Scientist: The target is low molecular weight phosphotyrosine protein phosphatase from Arthropoda, with this sequence: MSNTKKKALFICLGNICRSPIAEGVFQKTVNDLNLGDEWEIDSAAIGGWHVGNPPDWRALDTLKKHNVPYNNHARQITAADFNYYDYIFGMDEANMKDLNKRAPKDSKAKLLLFGDFDPQGDRIIRDPYYDSDSKGFEKCYEQSVRCSKGFLEHIQKEEK

The starting minibinder is: QLTPEQEEKLEKLFKAFLKRLKSAIKKMEKALENGEDPEKVYQKYKQIFDFEVHFEIMLYIVQ

Modelled complex:
Amino acid sequence: MSNTKKKALFICLGNICRSPIAEGVFQKTVNDLNLGDEWEIDSAAIGGWHVGNPPDWRALDTLKKHNVPYNNHARQITAADFNYYDYIFGMDEANMKDLNKRAPKDSKAKLLLFGDFDPQGDRIIRDPYYDSDSKGFEKCYEQSVRCSKGFLEHIQKEEK
Amino acid sequence: QLTPEQEEKLEKLFKAFLKRLKSAIKKMEKALENGEDPEKVYQKYKQIFDFEVHFEIMLYIVQ
């Protein structure tokens, strides 16, 4: 049993809307590429308001419609996460500001804006939490698919 | 203690929250009219009614 997996953590403010979608999509993307055994993937929140709760039903509905399995619950990021994960992804600039503020001085994780890997250049995955419909969740899904593929292409080139 | 810019952002968030609240109530009414289990409907929508939590989140976002 090897512990040499690459480790990715997806972060948003509450861990019930955006980061569950990004987590599920990234897991499906690596599985579809036969890389699932190479990755450990999780998500967490900046704030603790939703700890223990399942994702927003609109996020779950979006994942289900796209046949993306998901069975995780909200948790809050810890200081230890910054030394456990190789990559920690924020969804927007506010997430990145909060991640940089919270990172311990000895943090080993690369703190990355997930949208920087979108080949269409749509850098910000907007918080849809207070939307009245599901359109923002569908856009988050689409962005997560592109960013997952773009990120994996990026690191494969760097490994060469 | 909020700047005028932060107050404007908070007002925008609060209006968006009210729209979501109205939408949730309409969906709950339709679900109950269609005979769905009231306890399951409550569990699906209960978080929108945690008003103190929503206010705390909105203040975090604007500051």
């Amino acid at each position: 049993m090897s512990n040499t997996k690459k480790k990715a953590l997806f972060i948003c403010l509450g861990n019930i809307c955006r980061s569950p979608i990004a987590e599920g999509v990234f897991q499906k993307t690596v599985n579809d590429l036969n890389l699932g055994d190479e990755w450990e993937i999780d998500s967490a929140a900046i704030g603790g308001w939703h700890v223990g709760n399942p994702p927003d039903w609109r996020a779950l509905d979006t994942l289900k419609k796209h046949n993306v399995p998901y069975n995780n619950h909200a948790r809050q990021i810890t200081a230890a996460d910054f030394n456990y994960y190789d990559y920690i992804f924020g969804m927007d600039e506010a997430n990145m500001k909060d991640l940089n503020k919270r990172a311990p001085k000895d943090s080993k994780a690369k703190l990355l804006l997930f949208g920087d890997f979108d080949p269409q250049g749509d850098r910000i995955i907007r918080d849809p939490y207070y939307d009245s419909d599901s359109k923002g969740f569908e856009k988050c899904y689409e962005q997560s698919v592109r960013c997952s593929k773009g990120f994996l292409e990026h690191i494969q080139k760097e490994e060469k | 203690q909020l700047t005028p810019e932060q107050e404007e952002k908070l007002e925008k968030l609060f209006k968006a929250f009210l729209k979501r609240l109205k939408s949730a109530i309409k969906k709950m009414e339709k679900a109950l009219e269609n005979g769905e289990d009231p306890e399951k409907v409550y569990q699906k929508y209960k978080q929108i009614f945690d008003f103190e939590v929503h206010f705390e989140i909105m203040l975090y976002i604007v500051q």

Colleague: All structures and binding effects here are computed, and only experiments could confirm them.

Scientist: What happens with asparagine in place of the binder's His54, in helix 3?

Colleague: The mutant ranks higher and becomes the reference. Histidine packs against the target's Tyr129 and Tyr130 and hydrogen-bonds to Tyr130. Asparagine hydrogen-bonds to both and adds a backbone bond to Tyr130, so a compact amide seems to suit this loop. Elsewhere, the binder's Lys27 gains a bond to the target's Ser132 backbone, and its Ile48 meets Tyr130.

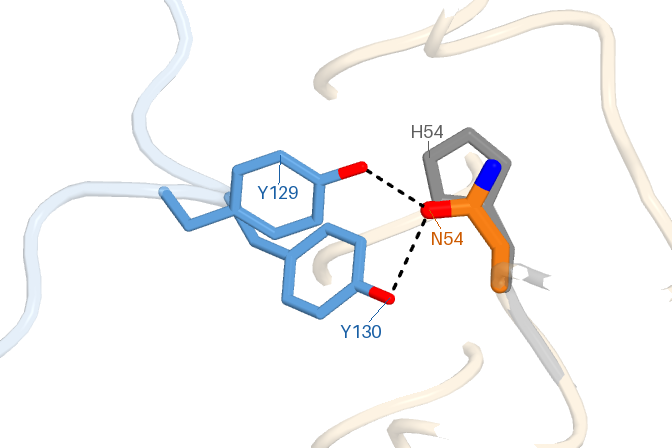
Asparagine replaces His54 beside Tyr129 and Tyr130, with the old side chain gray, the new one orange and target residues blue. Each close-up shows one of several predicted models, with close polar atoms joined by dashes; the description keeps to bonds found in a majority of the models.

Scientist: And phenylalanine in place of Tyr45, in helix 2?

Colleague: Predicted binding is far weaker. Tyrosine rests against the target's Trp57, whereas the mutant cannot be placed reliably. Only a hydroxyl is removed, and the contacts don't reveal why it matters.

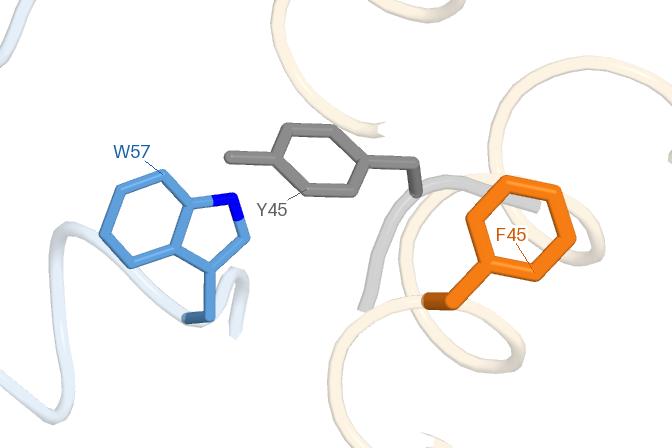
Phenylalanine replaces Tyr45 near the target's Trp57.

Scientist: What about alanine in place of Ser23, in helix 1?

Colleague: The ranking hardly moves, so serine stays. It packs against the target's Ser132 and hydrogen-bonds to its backbone, while alanine only grazes that residue. The bond appears dispensable.

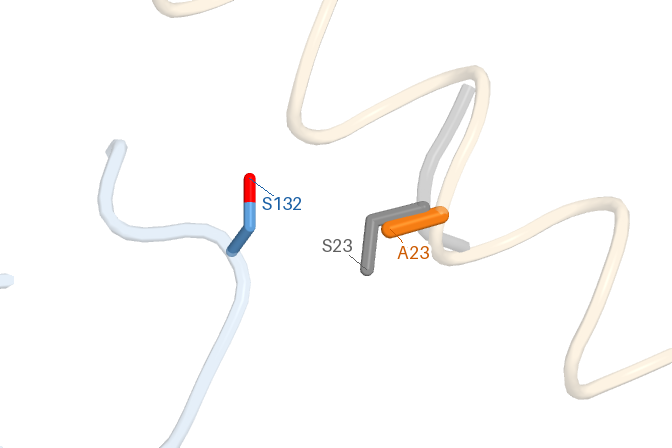
Alanine replaces Ser23 beside the target's Ser132.

Scientist: Phenylalanine in place of Arg20, on the same helix?

Colleague: That ranks lower. Both side chains lie against the target's Arg58 and Tyr130, but arginine also hydrogen-bonds to the Asp131 backbone. Losing that bond may outweigh removing a positive charge near Arg58. The binder's Ile48 also leaves Tyr130, though its Gln47 gains a bond to the target's His50.

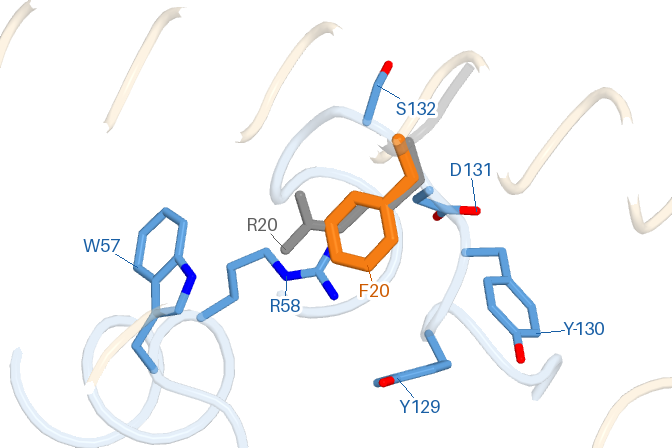
Phenylalanine replaces Arg20 near the target's Arg58, Tyr130 and Asp131.

Scientist: How does valine in place of Gln47, in helix 2, fare?

Colleague: Predicted binding is essentially unchanged, and glutamine remains. It brushes the target's Ile16, His50, Asn53, Pro54 and Tyr129. Valine packs against Tyr129, with no evident benefit.

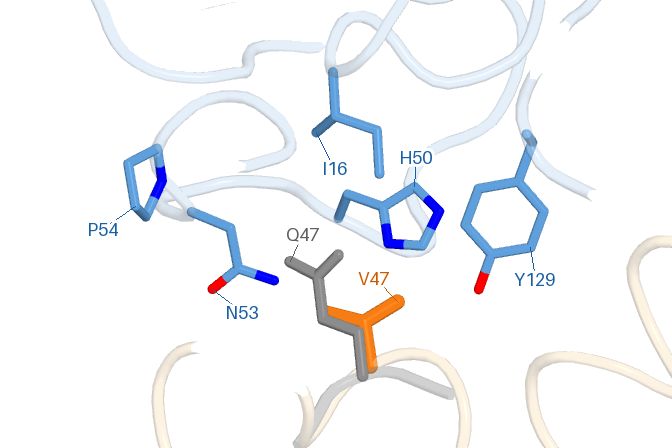
Valine replaces Gln47 among the target's Ile16, His50, Asn53, Pro54 and Tyr129.

Scientist: Suppose isoleucine goes in place of Gln47, with histidine in place of Asn54?

Colleague: The pair ranks far lower. Isoleucine turns glutamine's glancing contacts into packing against the target's Asn53. Histidine bonds to the target's Tyr130 but lacks asparagine's bond to Tyr129 and backbone bond to Tyr130, and the binder's Ile48 contact disappears. Undoing the earlier gain plausibly contributes, though the mutations aren't separated here.

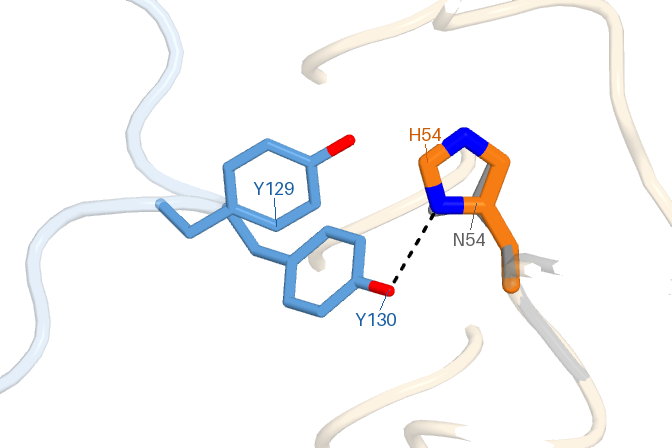
Histidine replaces Asn54 beside the target's Tyr129 and Tyr130.

Scientist: What of serine in place of Lys19, in helix 1, plus valine in place of Lys44, in helix 2?

Colleague: Together they make predicted binding much weaker. Position 19 still skims the target's Ser132 and position 44 still packs against its Trp57, so the contacts leave the drop unexplained. Two positive charges are gone, and branched valine suits helices less than lysine does; either could matter.

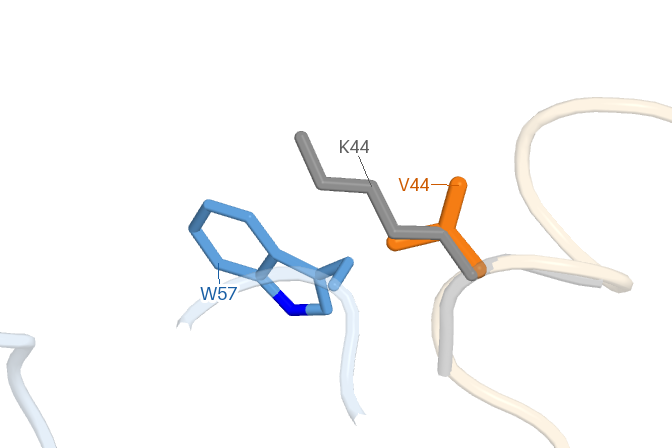
Valine replaces Lys44 against the target's Trp57.

Scientist: Leucine in place of Lys27, in helix 1, and tyrosine in place of Val53, in helix 3?

Colleague: This mutant ranks lower. Leucine gives up lysine's bond to the target's Ser132 backbone and just grazes Trp57. Tyrosine, like valine, lies against the target's Trp49. The binder's Gln47 gains packing on the target's Asn53, and its Glu56 a bond to Trp49, but these don't compensate. The lost bond or the added bulk might be responsible.

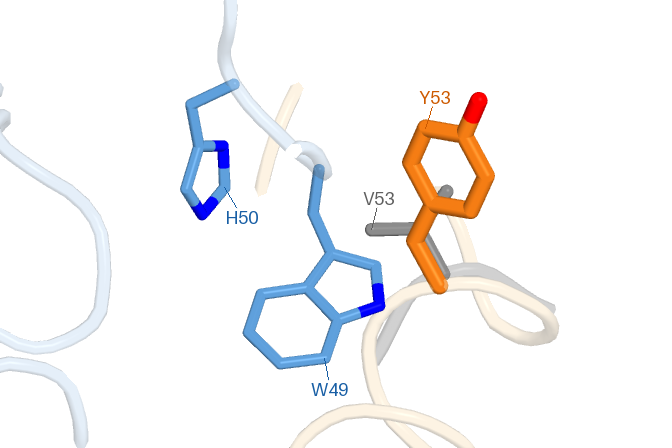
Tyrosine replaces Val53 near the target's Trp49 and His50.

Scientist: And valine in place of Ile57, in helix 3?

Colleague: It ranks about level, so isoleucine stays. The shorter hydrophobic side chain still reaches the target's Trp49. The binder's Ile48 packing and Asn54 backbone bond, both with the target's Tyr130, vanish at little apparent cost.

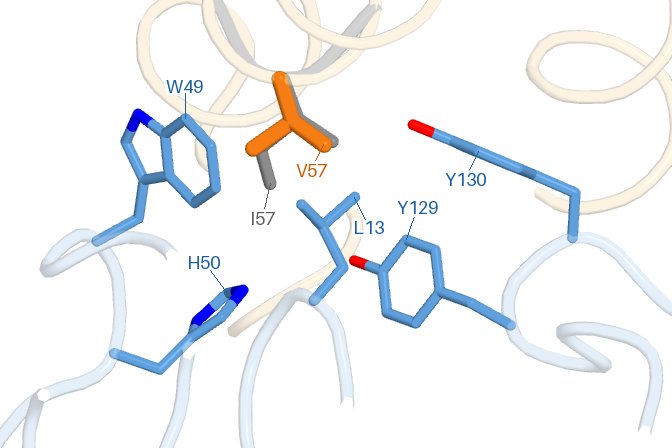
Valine replaces Ile57 near the target's Leu13, Trp49, His50, Tyr129 and Tyr130.

Scientist: What does asparagine in place of Gln47 do?

Colleague: Predicted binding holds steady, and the reference stands. The shorter amide brushes the same target residues except Pro54, and neither amide engages them firmly.

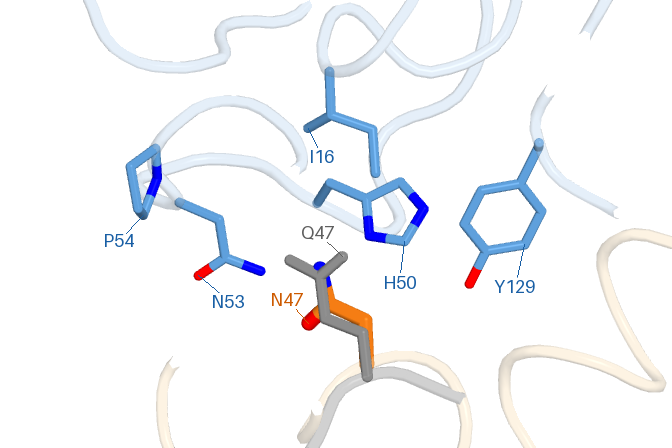
Asparagine replaces Gln47 among the target's Ile16, His50, Asn53, Pro54 and Tyr129.

Scientist: Threonine in place of Val53?

Colleague: There is no real change in rank, so valine stays. Threonine has a similar branched shape and keeps the packing against the target's Trp49, suggesting room for some polarity.

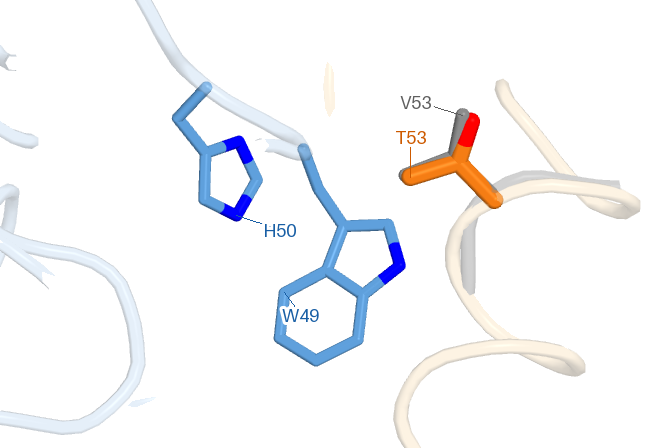
Threonine replaces Val53 near the target's Trp49 and His50.

Scientist: How about leucine in place of Glu56, in helix 3?

Colleague: Predicted binding is far weaker. Glutamate makes only slight contact with the target's Trp49, yet with leucine no dependable bound arrangement emerges. Charge or polarity may be needed here, but that faint contact doesn't explain the loss.

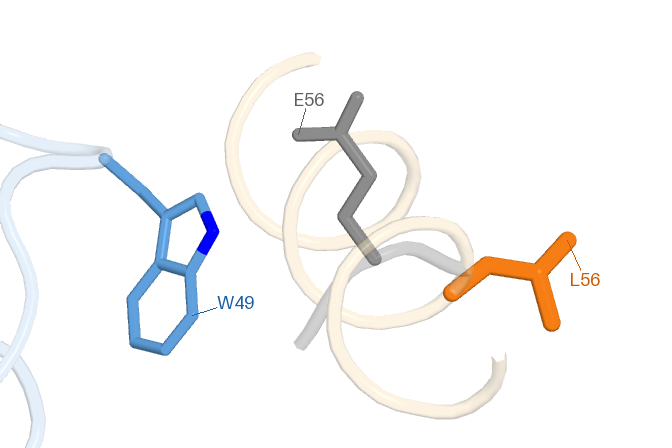
Leucine replaces Glu56 near the target's Trp49, with the mutant laid onto the reference's pose.

Scientist: Asparagine in place of Lys19?

Colleague: The two rank alike, and lysine remains. Both merely skim the target's Ser132. This charge seems unnecessary, which casts some suspicion on valine at 44 in the earlier pair, although serine at 19 is untested alone.

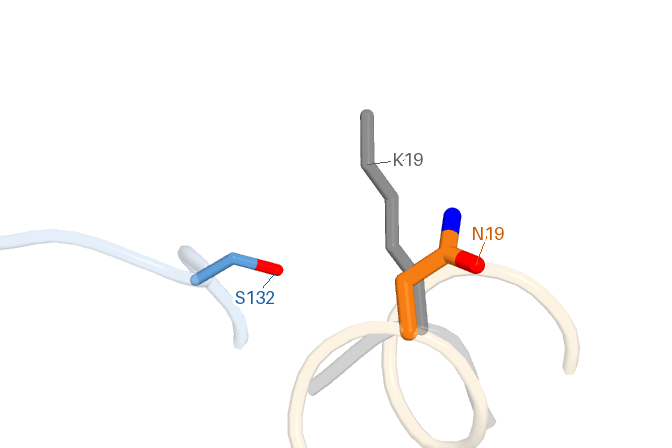
Asparagine replaces Lys19 beside the target's Ser132.

Scientist: What about glutamate in place of Ala24, in helix 1?

Colleague: Predicted binding is stronger, making this the reference. Alanine has no consistent target contact, whereas glutamate hydrogen-bonds to the target's Trp57, probably because its longer side chain brings an acceptor within reach. The binder's Lys27 swaps its bond to the target's Ser132 for packing on Trp57. Binder residues Lys19 and Arg20 engage Ser132 through packing and a backbone bond, respectively, while Ile48 leaves the target's Tyr130.

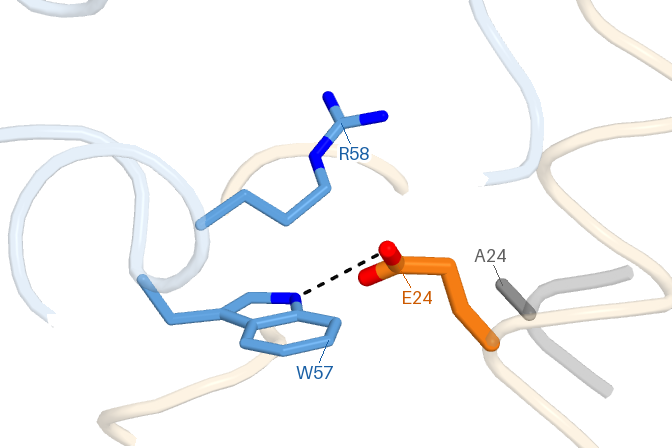
Glutamate replaces Ala24 near the target's Trp57 and Arg58.

Scientist: Proline in place of Ser23, together with serine in place of Glu24?

Colleague: That combination ranks much lower. Proline touches the target's Ser132 without serine's hydrogen bond, and serine at 24 loses the bond to the target's Trp57. The binder's Lys19 and Arg20 lose those Ser132 contacts, while its Gln47 meets the target's Asn53. Since alanine is tolerated at 23, helix distortion by proline and the missing Trp57 bond are likelier causes, in unknown proportions.

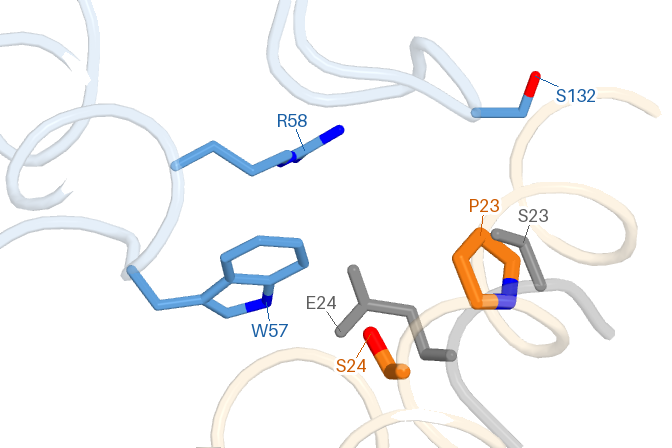
Proline and serine replace Ser23 and Glu24 near the target's Trp57, Arg58 and Ser132.

Scientist: Tyrosine in place of Phe17, in helix 1?

Colleague: Predicted binding is much the same, so phenylalanine stays. Either ring packs against the target's Tyr130, and the hydroxyl adds no bond. The binder's Arg20 stops packing on the target's Asp131, apparently harmlessly.

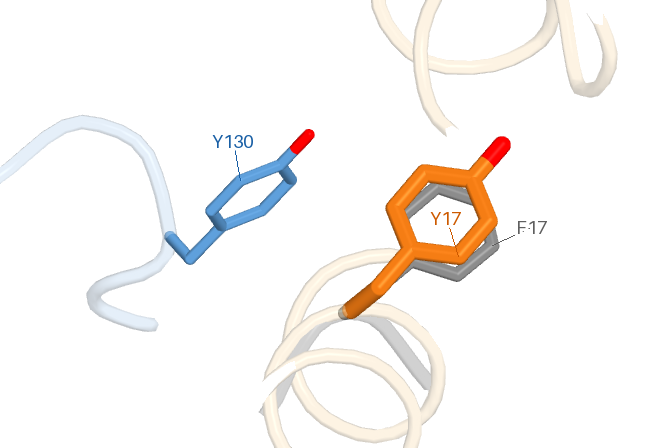
Tyrosine replaces Phe17 against the target's Tyr130.

Scientist: And lysine in place of Glu8, in helix 1, with isoleucine in place of Gln47?

Colleague: The mutant ranks higher and takes over as the reference. Neither residue at 8 makes lasting target contact. Position 47 shifts from the target's His50 to its Tyr129, which the binder's Ile57 now also packs against. Hydrophobic cover for that ring may help, but so may the charge reversal. Valine at 47 is neutral and isoleucine also appears in a much lower-ranked pair, so neither mutation earns sole credit.

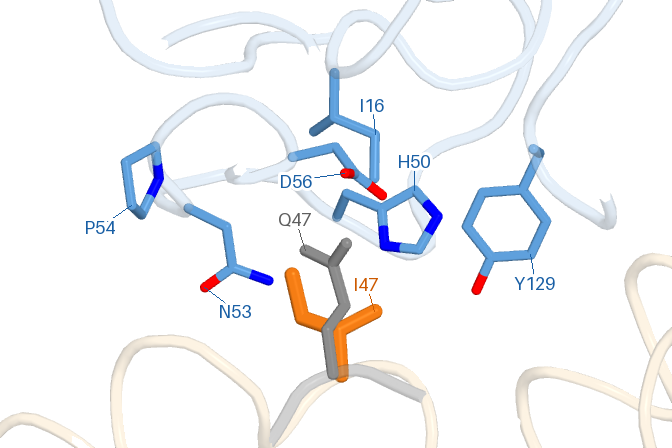
Isoleucine replaces Gln47 near the target's His50, Asn53 and Tyr129.

Scientist: What about lysine in place of Glu29, in helix 1?

Colleague: The ranking is practically unchanged, and glutamate stays. Neither side chain holds a contact with the target, and reversing a charge away from the interface evidently doesn't always help.

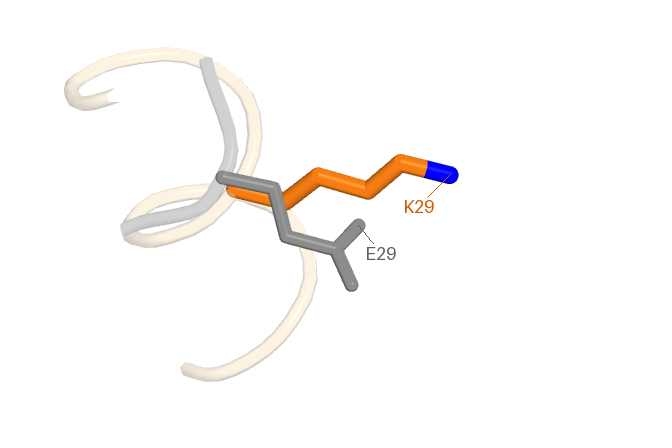
Lysine replaces Glu29, with no target residue close enough to draw.

Scientist: Which design is best overall?

Colleague: The one carrying Lys8, Glu24, Ile47 and Asn54. It ranks far above the start, with a confidently predicted interface. Its sequence is: QLTPEQEKKLEKLFKAFLKRLKSEIKKMEKALENGEDPEKVYQKYKIIFDFEVNFEIMLYIVQ

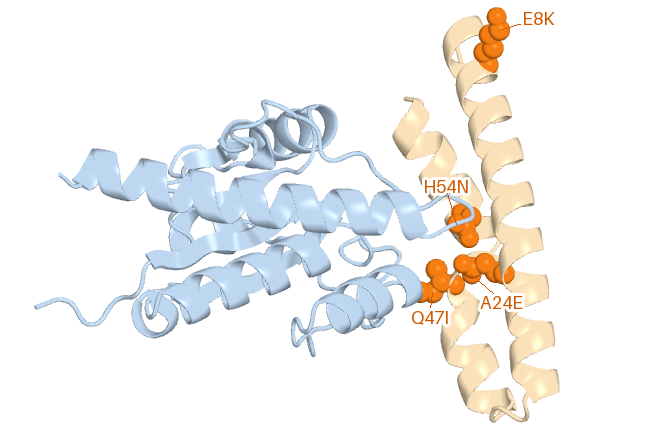
The final complex shows the target in pale blue, the binder in pale orange and the changed side chains as orange spheres.

Scientist: So what does this target want from a binder?

Colleague: The predictions favor packing around its exposed aromatic rings, secured by well-placed hydrogen bonds. For the target's Tyr129 and Tyr130, that means a small amide at binder position 54, an aromatic at 17, and hydrophobic Ile47, Ile57 and Met58. The binder's Arg20 bonds to that loop's backbone and forms a salt bridge with the target's Asp56.

Around the target's Trp57, they favor a hydrogen-bonding glutamate at 24, alongside the binder's Lys27, Lys44 and Tyr45. Its Trp49 accepts small branched side chains at 53 and 57. The binder's Tyr60 and Ile61 cover the target's Leu13, with Tyr60 also bonding to the target's Asp98, though neither is varied here.

The predictions argue against phenylalanine at 20 or 45, leucine at 56 and histidine at 54. Proline at 23, valine at 44, leucine at 27 and tyrosine at 53 also warrant caution, though each appears only in a paired mutant.